The starting design is an 89-residue minibinder of three helices, and it has no reliably predicted position on its target, the toxin CdiA from Kosakonia. The target sequence used here may represent a single domain of that protein.

Target sequence: MRELNTQEIAAVSGASLASIGSFLGFQAGNLADFITSKIGLSTNFGSYTSQIGTGIGQLFSLNFTDAKANITNGYNGLVSAIITAVGSFFKE

Starting design: PSEEEVENLIDKGVAAIIIALILIVALAKLKKAKKHGPKKAKKEMLKVIKEEKKKLKKIYKGDPSMDKRINAAVDFLNNFIDEEVKKRQ

Here is the predicted structure of the unmutated complex.
Amino acid sequence: MRELNTQEIAAVSGASLASIGSFLGFQAGNLADFITSKIGLSTNFGSYTSQIGTGIGQLFSLNFTDAKANITNGYNGLVSAIITAVGSFFKE
Amino acid sequence: PSEEEVENLIDKGVAAIIIALILIVALAKLKKAKKHGPKKAKKEMLKVIKEEKKKLKKIYKGDPSMDKRINAAVDFLNNFIDEEVKKRQ
């Protein structure tokens, strides 16, 4: 039976949480970008949703400074990208 | 950072993701009916938003934090779509 030491668990959990958040956010955003491409739009939602996901993972890793920056910047970018995509869609 | 600041950051990030997911489903459905004009497009988008709200409420039944985030996301989308359609009239 193998036991992970506290440092090993913390390092894996911390890095894994941010990386898991980034990966899941990126996959959600990539799906979004694929769908918008089917309606003739070129978007980069994946970059912003990955950033939000990274920040959420960093909250659970107690990295509050980076989490705040990533969630805030990702939110602002995603909202701006959403506004642009909707505007482009209806402009036709 | 205070407990309130952490909660606000989580609420903000989750609500933004919900907004994006619902809007994407709505836009995908509109591609199938894309020649209908802005009033019909608005009606279909609001219908999709309502359907997705119901699905999310069922998934997160009994979770007050998610209920709040879903409501905020849906309110944002309904208002935003109304405003965008008015601009296109």

All structures and binding outcomes described here are computed from a model's assessment of the interface, not measured. Each trial alters the running best and is compared with it. Mutations always refer to the binder, and target residues are identified as such.

Trial 1 combines L9D and K12D in the first helix with R88V in the third. Because the starting pose is uncertain, none of the original residues can be assigned a partner on the target. The result is a predicted loss, and the mutations are dropped. The variant has no dependable pose either, so contacts cannot explain the loss. Aspartate is a poor helix former, and adding two near an already acidic N-terminus may be unfavorable.

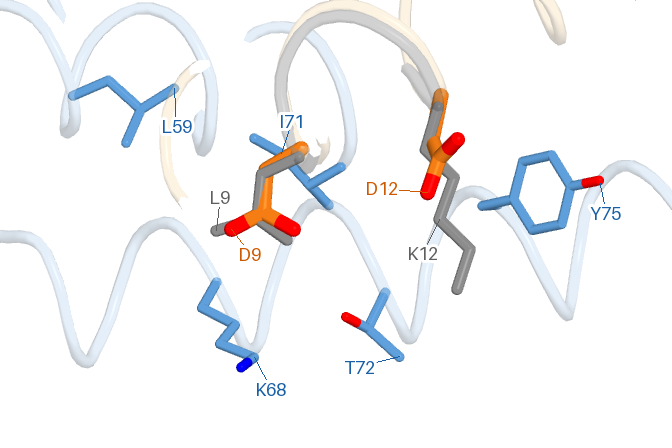
L9D and K12D are shown with old side chains in gray, new ones in orange, and target residues L59, K68, I71, T72 and Y75 in blue. Each close-up shows one of several predicted models, with close polar atoms joined by dashes; a bond that most other predictions lack is treated as absent in the text.

Trial 2 makes R88L alone, replacing a long, positively charged side chain near the binder's C-terminus with a branched hydrophobic one. Computed binding stays about level, and the starting design is retained. The placement is still unresolved, which suggests that a leucine here is not enough to settle it.

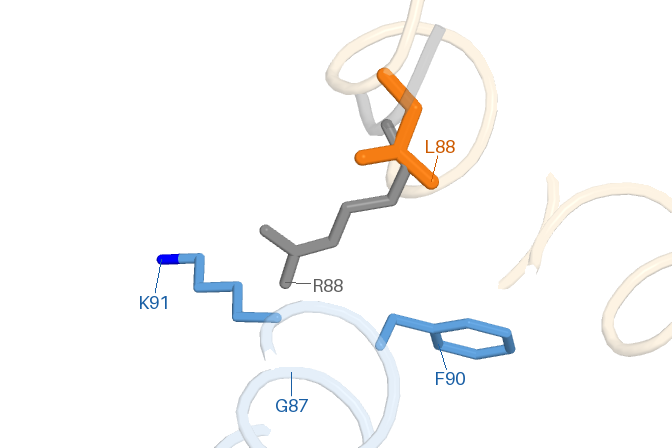
R88L is shown with target residues G87, F90 and K91.

Trial 3 replaces the same arginine with a flexible, unbranched hydrophobic residue, R88M. The modelled interface is essentially unchanged, and the mutation is set aside. Methionine, like leucine, leaves the pose uncertain, so the charge at this position does not seem to be what limits the starting design.

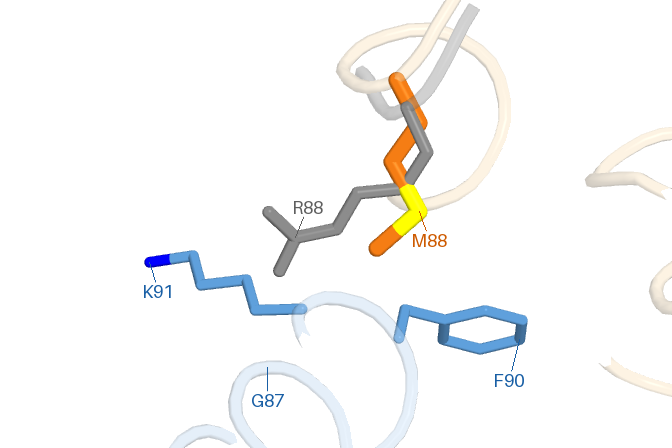
R88M appears beside target residues G87, F90 and K91.

Trial 4 changes two leucines and a lysine along the first helix through L9M, K12M and L30W. There is no appreciable predicted gain or loss, and the running best stays as it is. The set removes a charge and adds a large aromatic ring, but the extra hydrophobic surface produces no well-defined complex.

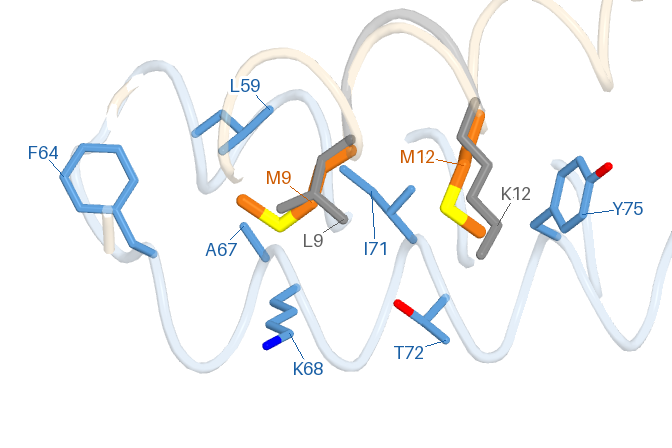
L9M and K12M are shown among target residues including L59, F64, K68, I71 and Y75.

Trial 5 exchanges three hydrophobic residues of the first helix for others, with V6I, L9F and L23I. Computed binding hardly moves, and none is kept. These mutations alter size and branching while preserving nonpolar character, and the binder's position remains too doubtful for contacts to be read.

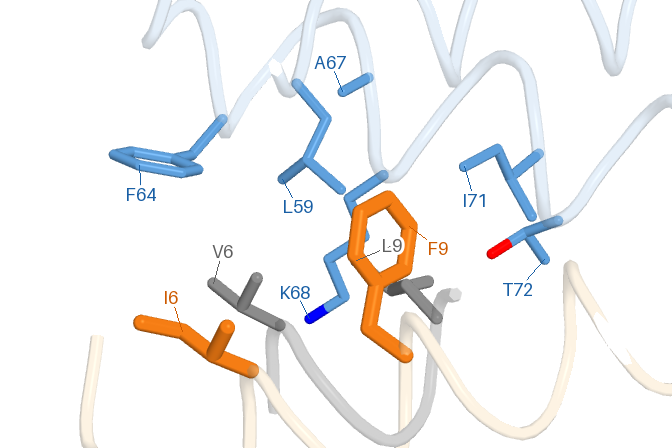
V6I and L9F are drawn with target residues including L59, F64, K68 and I71.

Trial 6 introduces three tryptophans, K12W and I24W in the first helix and V85W in the third, in place of one charged and two β-branched residues. The modelled interface deteriorates, and the starting design stands. One or more of the bulky rings may be hard to accommodate, although without a trustworthy pose no particular clash can be identified.

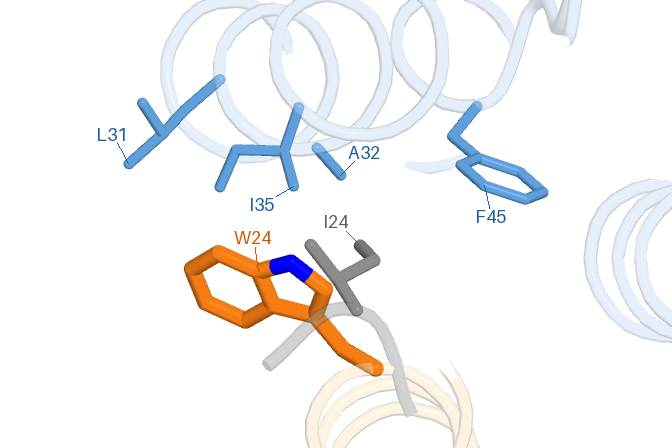
I24W is shown with target residues L31, A32, I35 and F45.

Trial 7 brings together A16Y, I17L and R88D, enlarging an alanine in the first helix, reshaping its neighbor and reversing the charge near the C-terminus. Computed binding goes down, so the set is discarded. The pose is again uncertain, and the effect of the added bulk cannot be separated from those of the other changes.

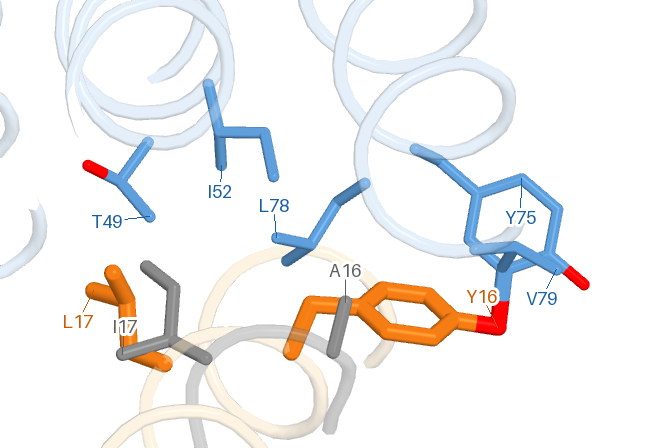
A16Y and I17L appear with target residues T49, I52, Y75, L78 and V79.

Trial 8 makes L23Y in the first helix and F80D and R88V in the third. The prediction is about the same as for the starting design, which remains the running best. Even the drastic exchange of phenylalanine for aspartate leaves no net mark in this combination. That is weak evidence of tolerance, since a design without a settled pose may have little interface to lose.

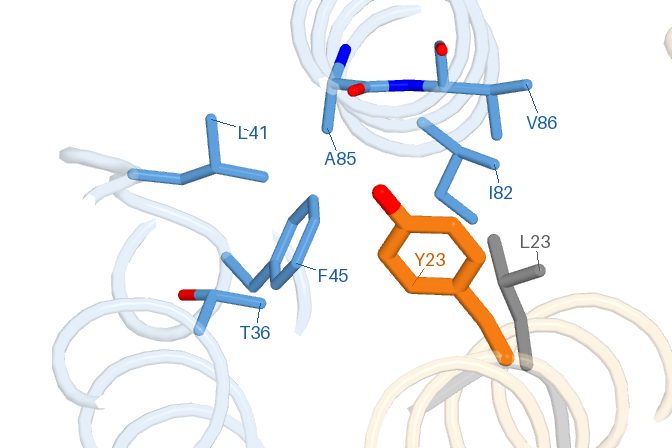
L23Y is shown with target residues T36, L41, F45, I82, A85 and V86.

Trial 9 makes the single mutation L30V, shortening a leucine late in the first helix whose contacts cannot be assigned. The result is a large predicted gain, and this variant becomes the running best. The binder now takes a defined position, in which V30 only grazes target F89. So slight a contact does not explain the gain by itself. A plausible inference is that the shorter side chain lets the helix settle against the target, which neither leucine nor the tryptophan in trial 4 achieves.

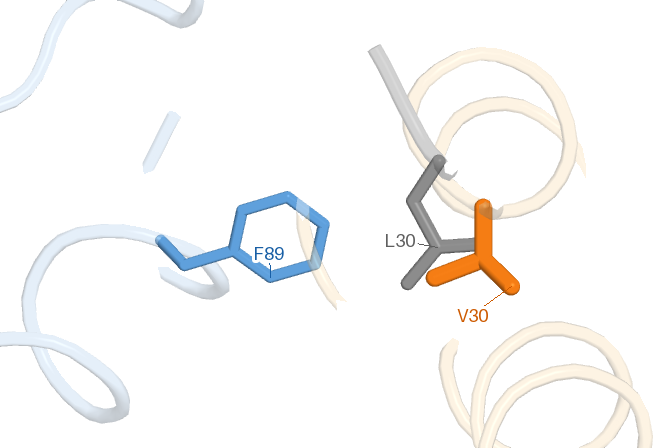
L30V is shown next to target residue F89.

Trial 10 adds F80V in the third helix, where the phenylalanine rests against target I82, I83 and V86. The modelled interface improves, and the mutation is carried forward. V80 keeps target I83 and V86 but gives up I82. The first helix also changes partners: binder L27 meets target I39, V30 lies more fully against target F89, and K31 forms a hydrogen bond to the backbone of target K38, while binder I24 leaves target T36 and F45. Valine probably preserves a suitable hydrophobic surface while freeing room for the binder to shift.

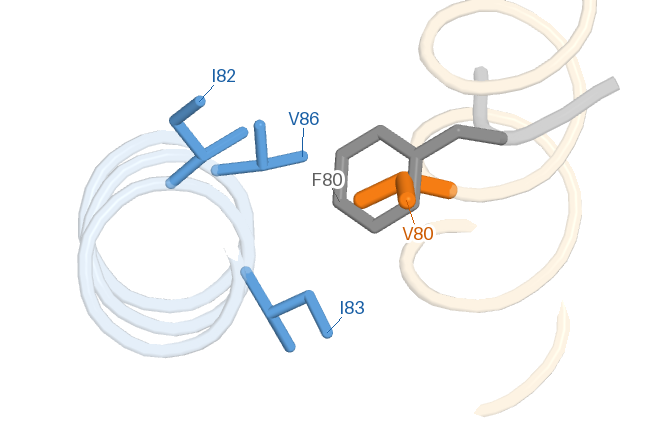
F80V is drawn with target residues I82, I83 and V86.

Trial 11 makes I81V at the neighboring position, where isoleucine contacts target F90. Computed binding holds steady, and the running best keeps its isoleucine. Valine reaches the same aromatic ring, so the one extra carbon of isoleucine appears to matter little.

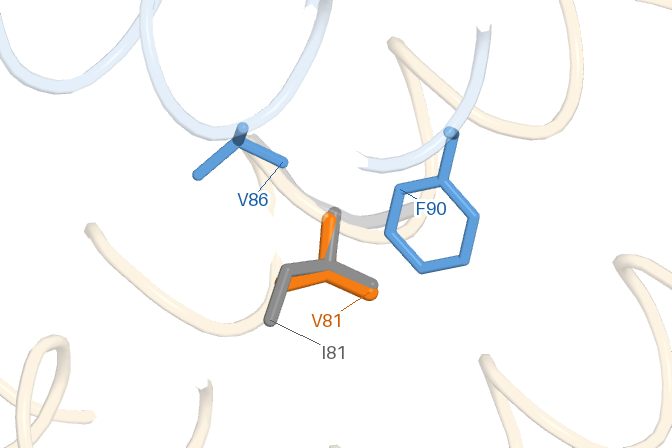
I81V is shown with target residues V86 and F90.

Trial 12 makes L27W in the first helix, replacing a leucine that touches target I39 and F89. This brings a predicted loss and is not retained. The tryptophan keeps both partners and adds target T36, F45 and A85, and binder F76 gains target I82. However, binder L23 loses target V86, and the hydrogen bond from binder K31 to target K38 disappears. The rigid ring may make room for itself at the expense of the surrounding fit, so that a residue touches more of the target while the design as a whole fares worse.

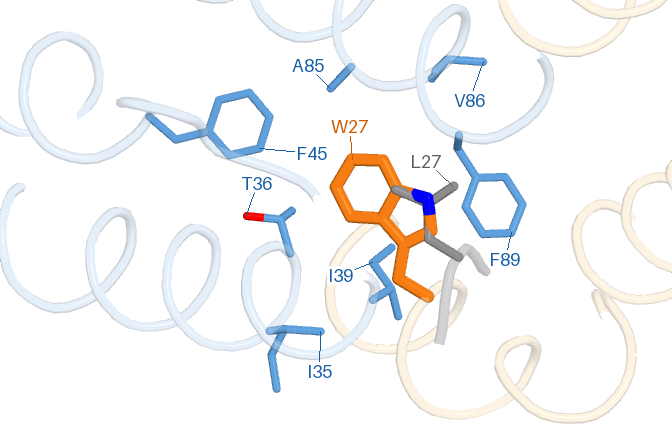
L27W appears among target residues including T36, I39, F45, A85 and F89.

Trial 13 makes I24A in the first helix, where isoleucine lies against A32 and I35 of a target helix. Computed binding rises sharply, and I24A joins L30V and F80V in the running best. Alanine retains both partners. Earlier in the helix, binder I17 now reaches target T49 and I52, and binder A20 meets target F45, although binder L27 loses target I39 and K31 loses its hydrogen bond. The likely reason is that a lone methyl group allows the helices to approach more closely. This would also fit the loss in trial 6, which includes tryptophan here.

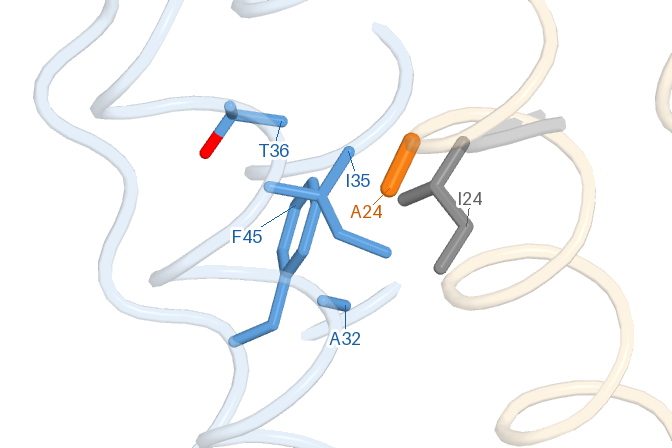
I24A is shown with target residues A32, I35, T36 and F45.

Trial 14 combines I19A, L27M and R88L. Beforehand, binder I19 touches target I82 and L27 touches target F89, while R88 lies against target G87 and F90 and donates a hydrogen bond to the G87 backbone. The outcome is a predicted gain, and all three mutations are kept. A19 has little contact with target I82, but M27 spans target I39, L41 and F89, and L88 sits against target F90 and K91 without the hydrogen bond.

Elsewhere, binder E5 forms a salt bridge with target K68, A16 picks up target L78, A20 trades target L78 for I82, and L9 loses target L59. Flexible methionine may follow the hydrophobic surface more readily than leucine or tryptophan does, but no single mutation can be credited. R88L is neutral alone in trial 2, though that comparison involves a design with no settled pose.

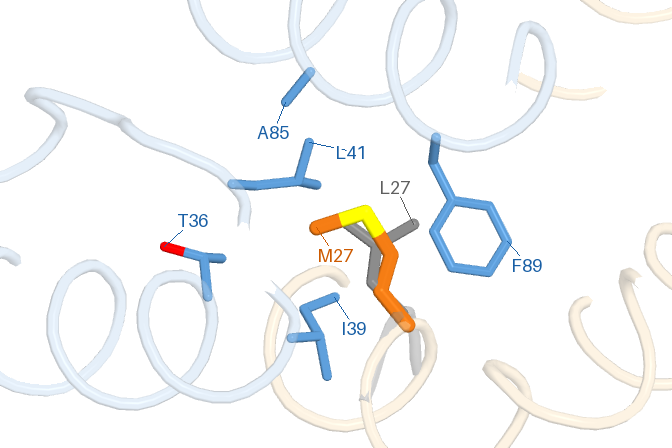
L27M is drawn with target residues T36, I39, L41, A85 and F89.

Trial 15 places one mutation in each helix: A28L, A41L and V85A. Binder A28 only brushes target I35 and I39, while A41 and V85 both contact target F90. The modelled interface is neither clearly better nor worse, and the set is left out. L28 engages target I35 and I39 more fully, binder L41 reaches target F89 as well as F90, and binder A85 still touches that F90. New contacts also appear elsewhere, including binder P38 with target F90, but binder K34 loses its hydrogen bond to the backbone of target F89, and I81 loses target V86. The gains and losses may simply cancel.

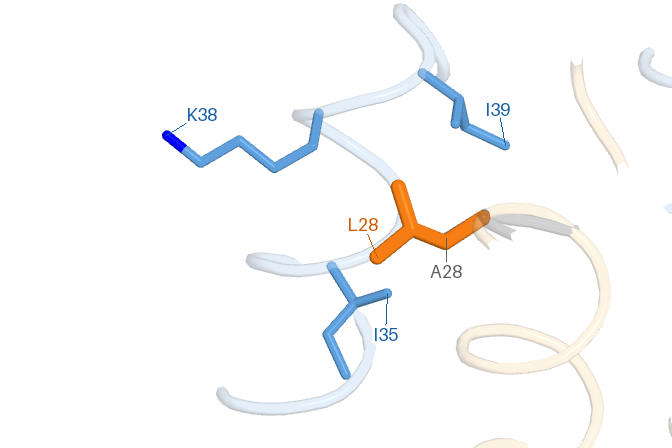
A28L is shown beside target residues I35, K38 and I39.

Trial 16 makes L21V, shortening a first-helix leucine that contacts target A28, L31 and A32. Computed binding is little changed, and leucine stays. Valine makes only glancing contact with target A28 and A32, while binder A20 regains target L78. Either that contact compensates, or the full reach of leucine contributes little here.

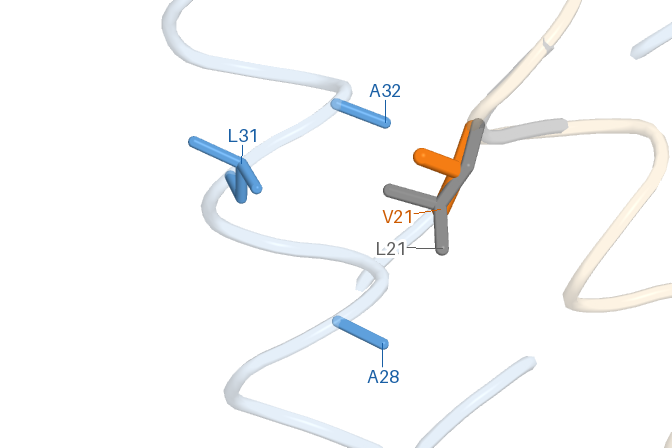
L21V appears with target residues A28, L31 and A32.

Trial 17 combines A24I, V30W and K34Y in the first helix. Binder A24 touches target A32 and I35, V30 touches target F89, and K34 lies against target F89 and E92 while hydrogen bonding to the F89 backbone. The modelled interface deteriorates, and the mutations are rejected. I24 and W30 keep the partners of the residues they replace, but Y34 has no consistent contact with the target. Binder A20 also loses target F45, and L21 loses target L31 and A32. Renewed bulk at positions 24 and 30 may hold the helix away, in keeping with trials 9 and 13, although the missing lysine interactions could also be responsible.

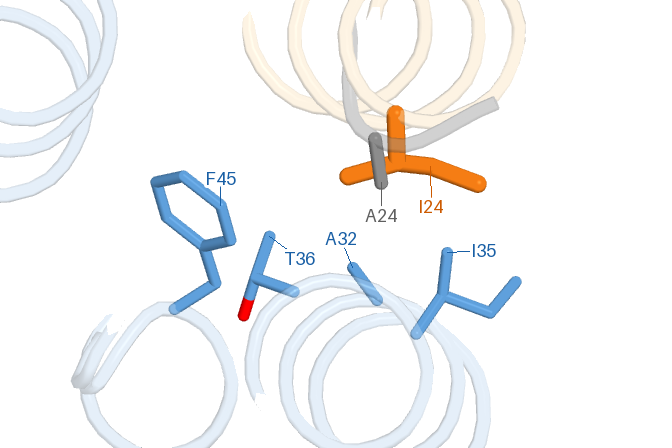
A24I is shown with target residues A32, I35, T36 and F45.

The best design in the series is therefore the one from trial 14, carrying I19A, I24A, L27M, L30V, F80V and R88L. Its predicted binding is far better than that of the starting design, and its interface is modelled with confidence.

Final design: PSEEEVENLIDKGVAAIIAALILAVAMAKVKKAKKHGPKKAKKEMLKVIKEEKKKLKKIYKGDPSMDKRINAAVDFLNNVIDEEVKKLQ

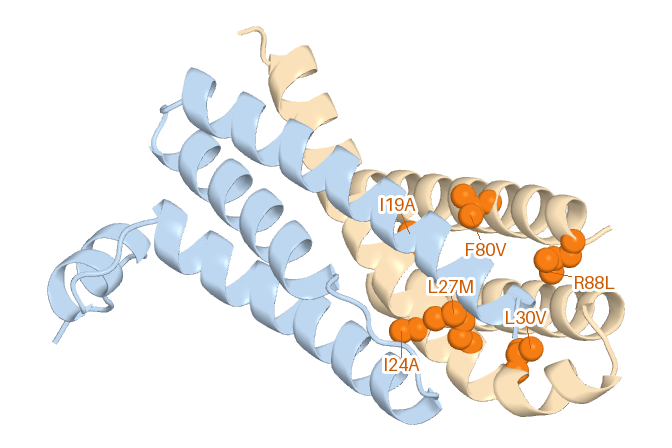
The whole final complex is shown with the target in pale blue, the binder in pale orange, and the side chains that differ from the starting design as orange spheres.

Against this target, the predictions favor a long, largely hydrophobic first helix that can lie close to the target's helices. At its N-terminal end, binder V6, L9 and I10 cover a patch formed by target L59, F64, K68 and I71, and the acidic binder E5 pairs with target K68. In the middle, the small binder residues A16, A20 and A24 meet the target among the larger aliphatic I17, L21 and L23. Farther along, a flexible M27 reaches target I39, L41 and F89, and binder K34 supplies a hydrogen bond to the target backbone. The other two helices surround target F90 with mostly nonpolar side chains, including binder A41, M45, I81, V85 and L88, while binder F76 and V80 cover target V79, I82, I83 and V86.

The clearest predicted preferences, each isolated by a single mutation, are for compact hydrophobic residues: alanine at binder position 24 and valine at positions 30 and 80. Positions 21 and 81 tolerate valine without a computed benefit, so trimming does not help everywhere. The predictions disfavor tryptophan at position 27 and isoleucine at 24. Less certainly, because the evidence comes from combined mutations, they also disfavor aspartates at 9 and 12 and an aromatic replacement for K34. Overall, they favor side chains just large enough to meet the target's hydrophobic surface while leaving the rest of the helix free to reach it.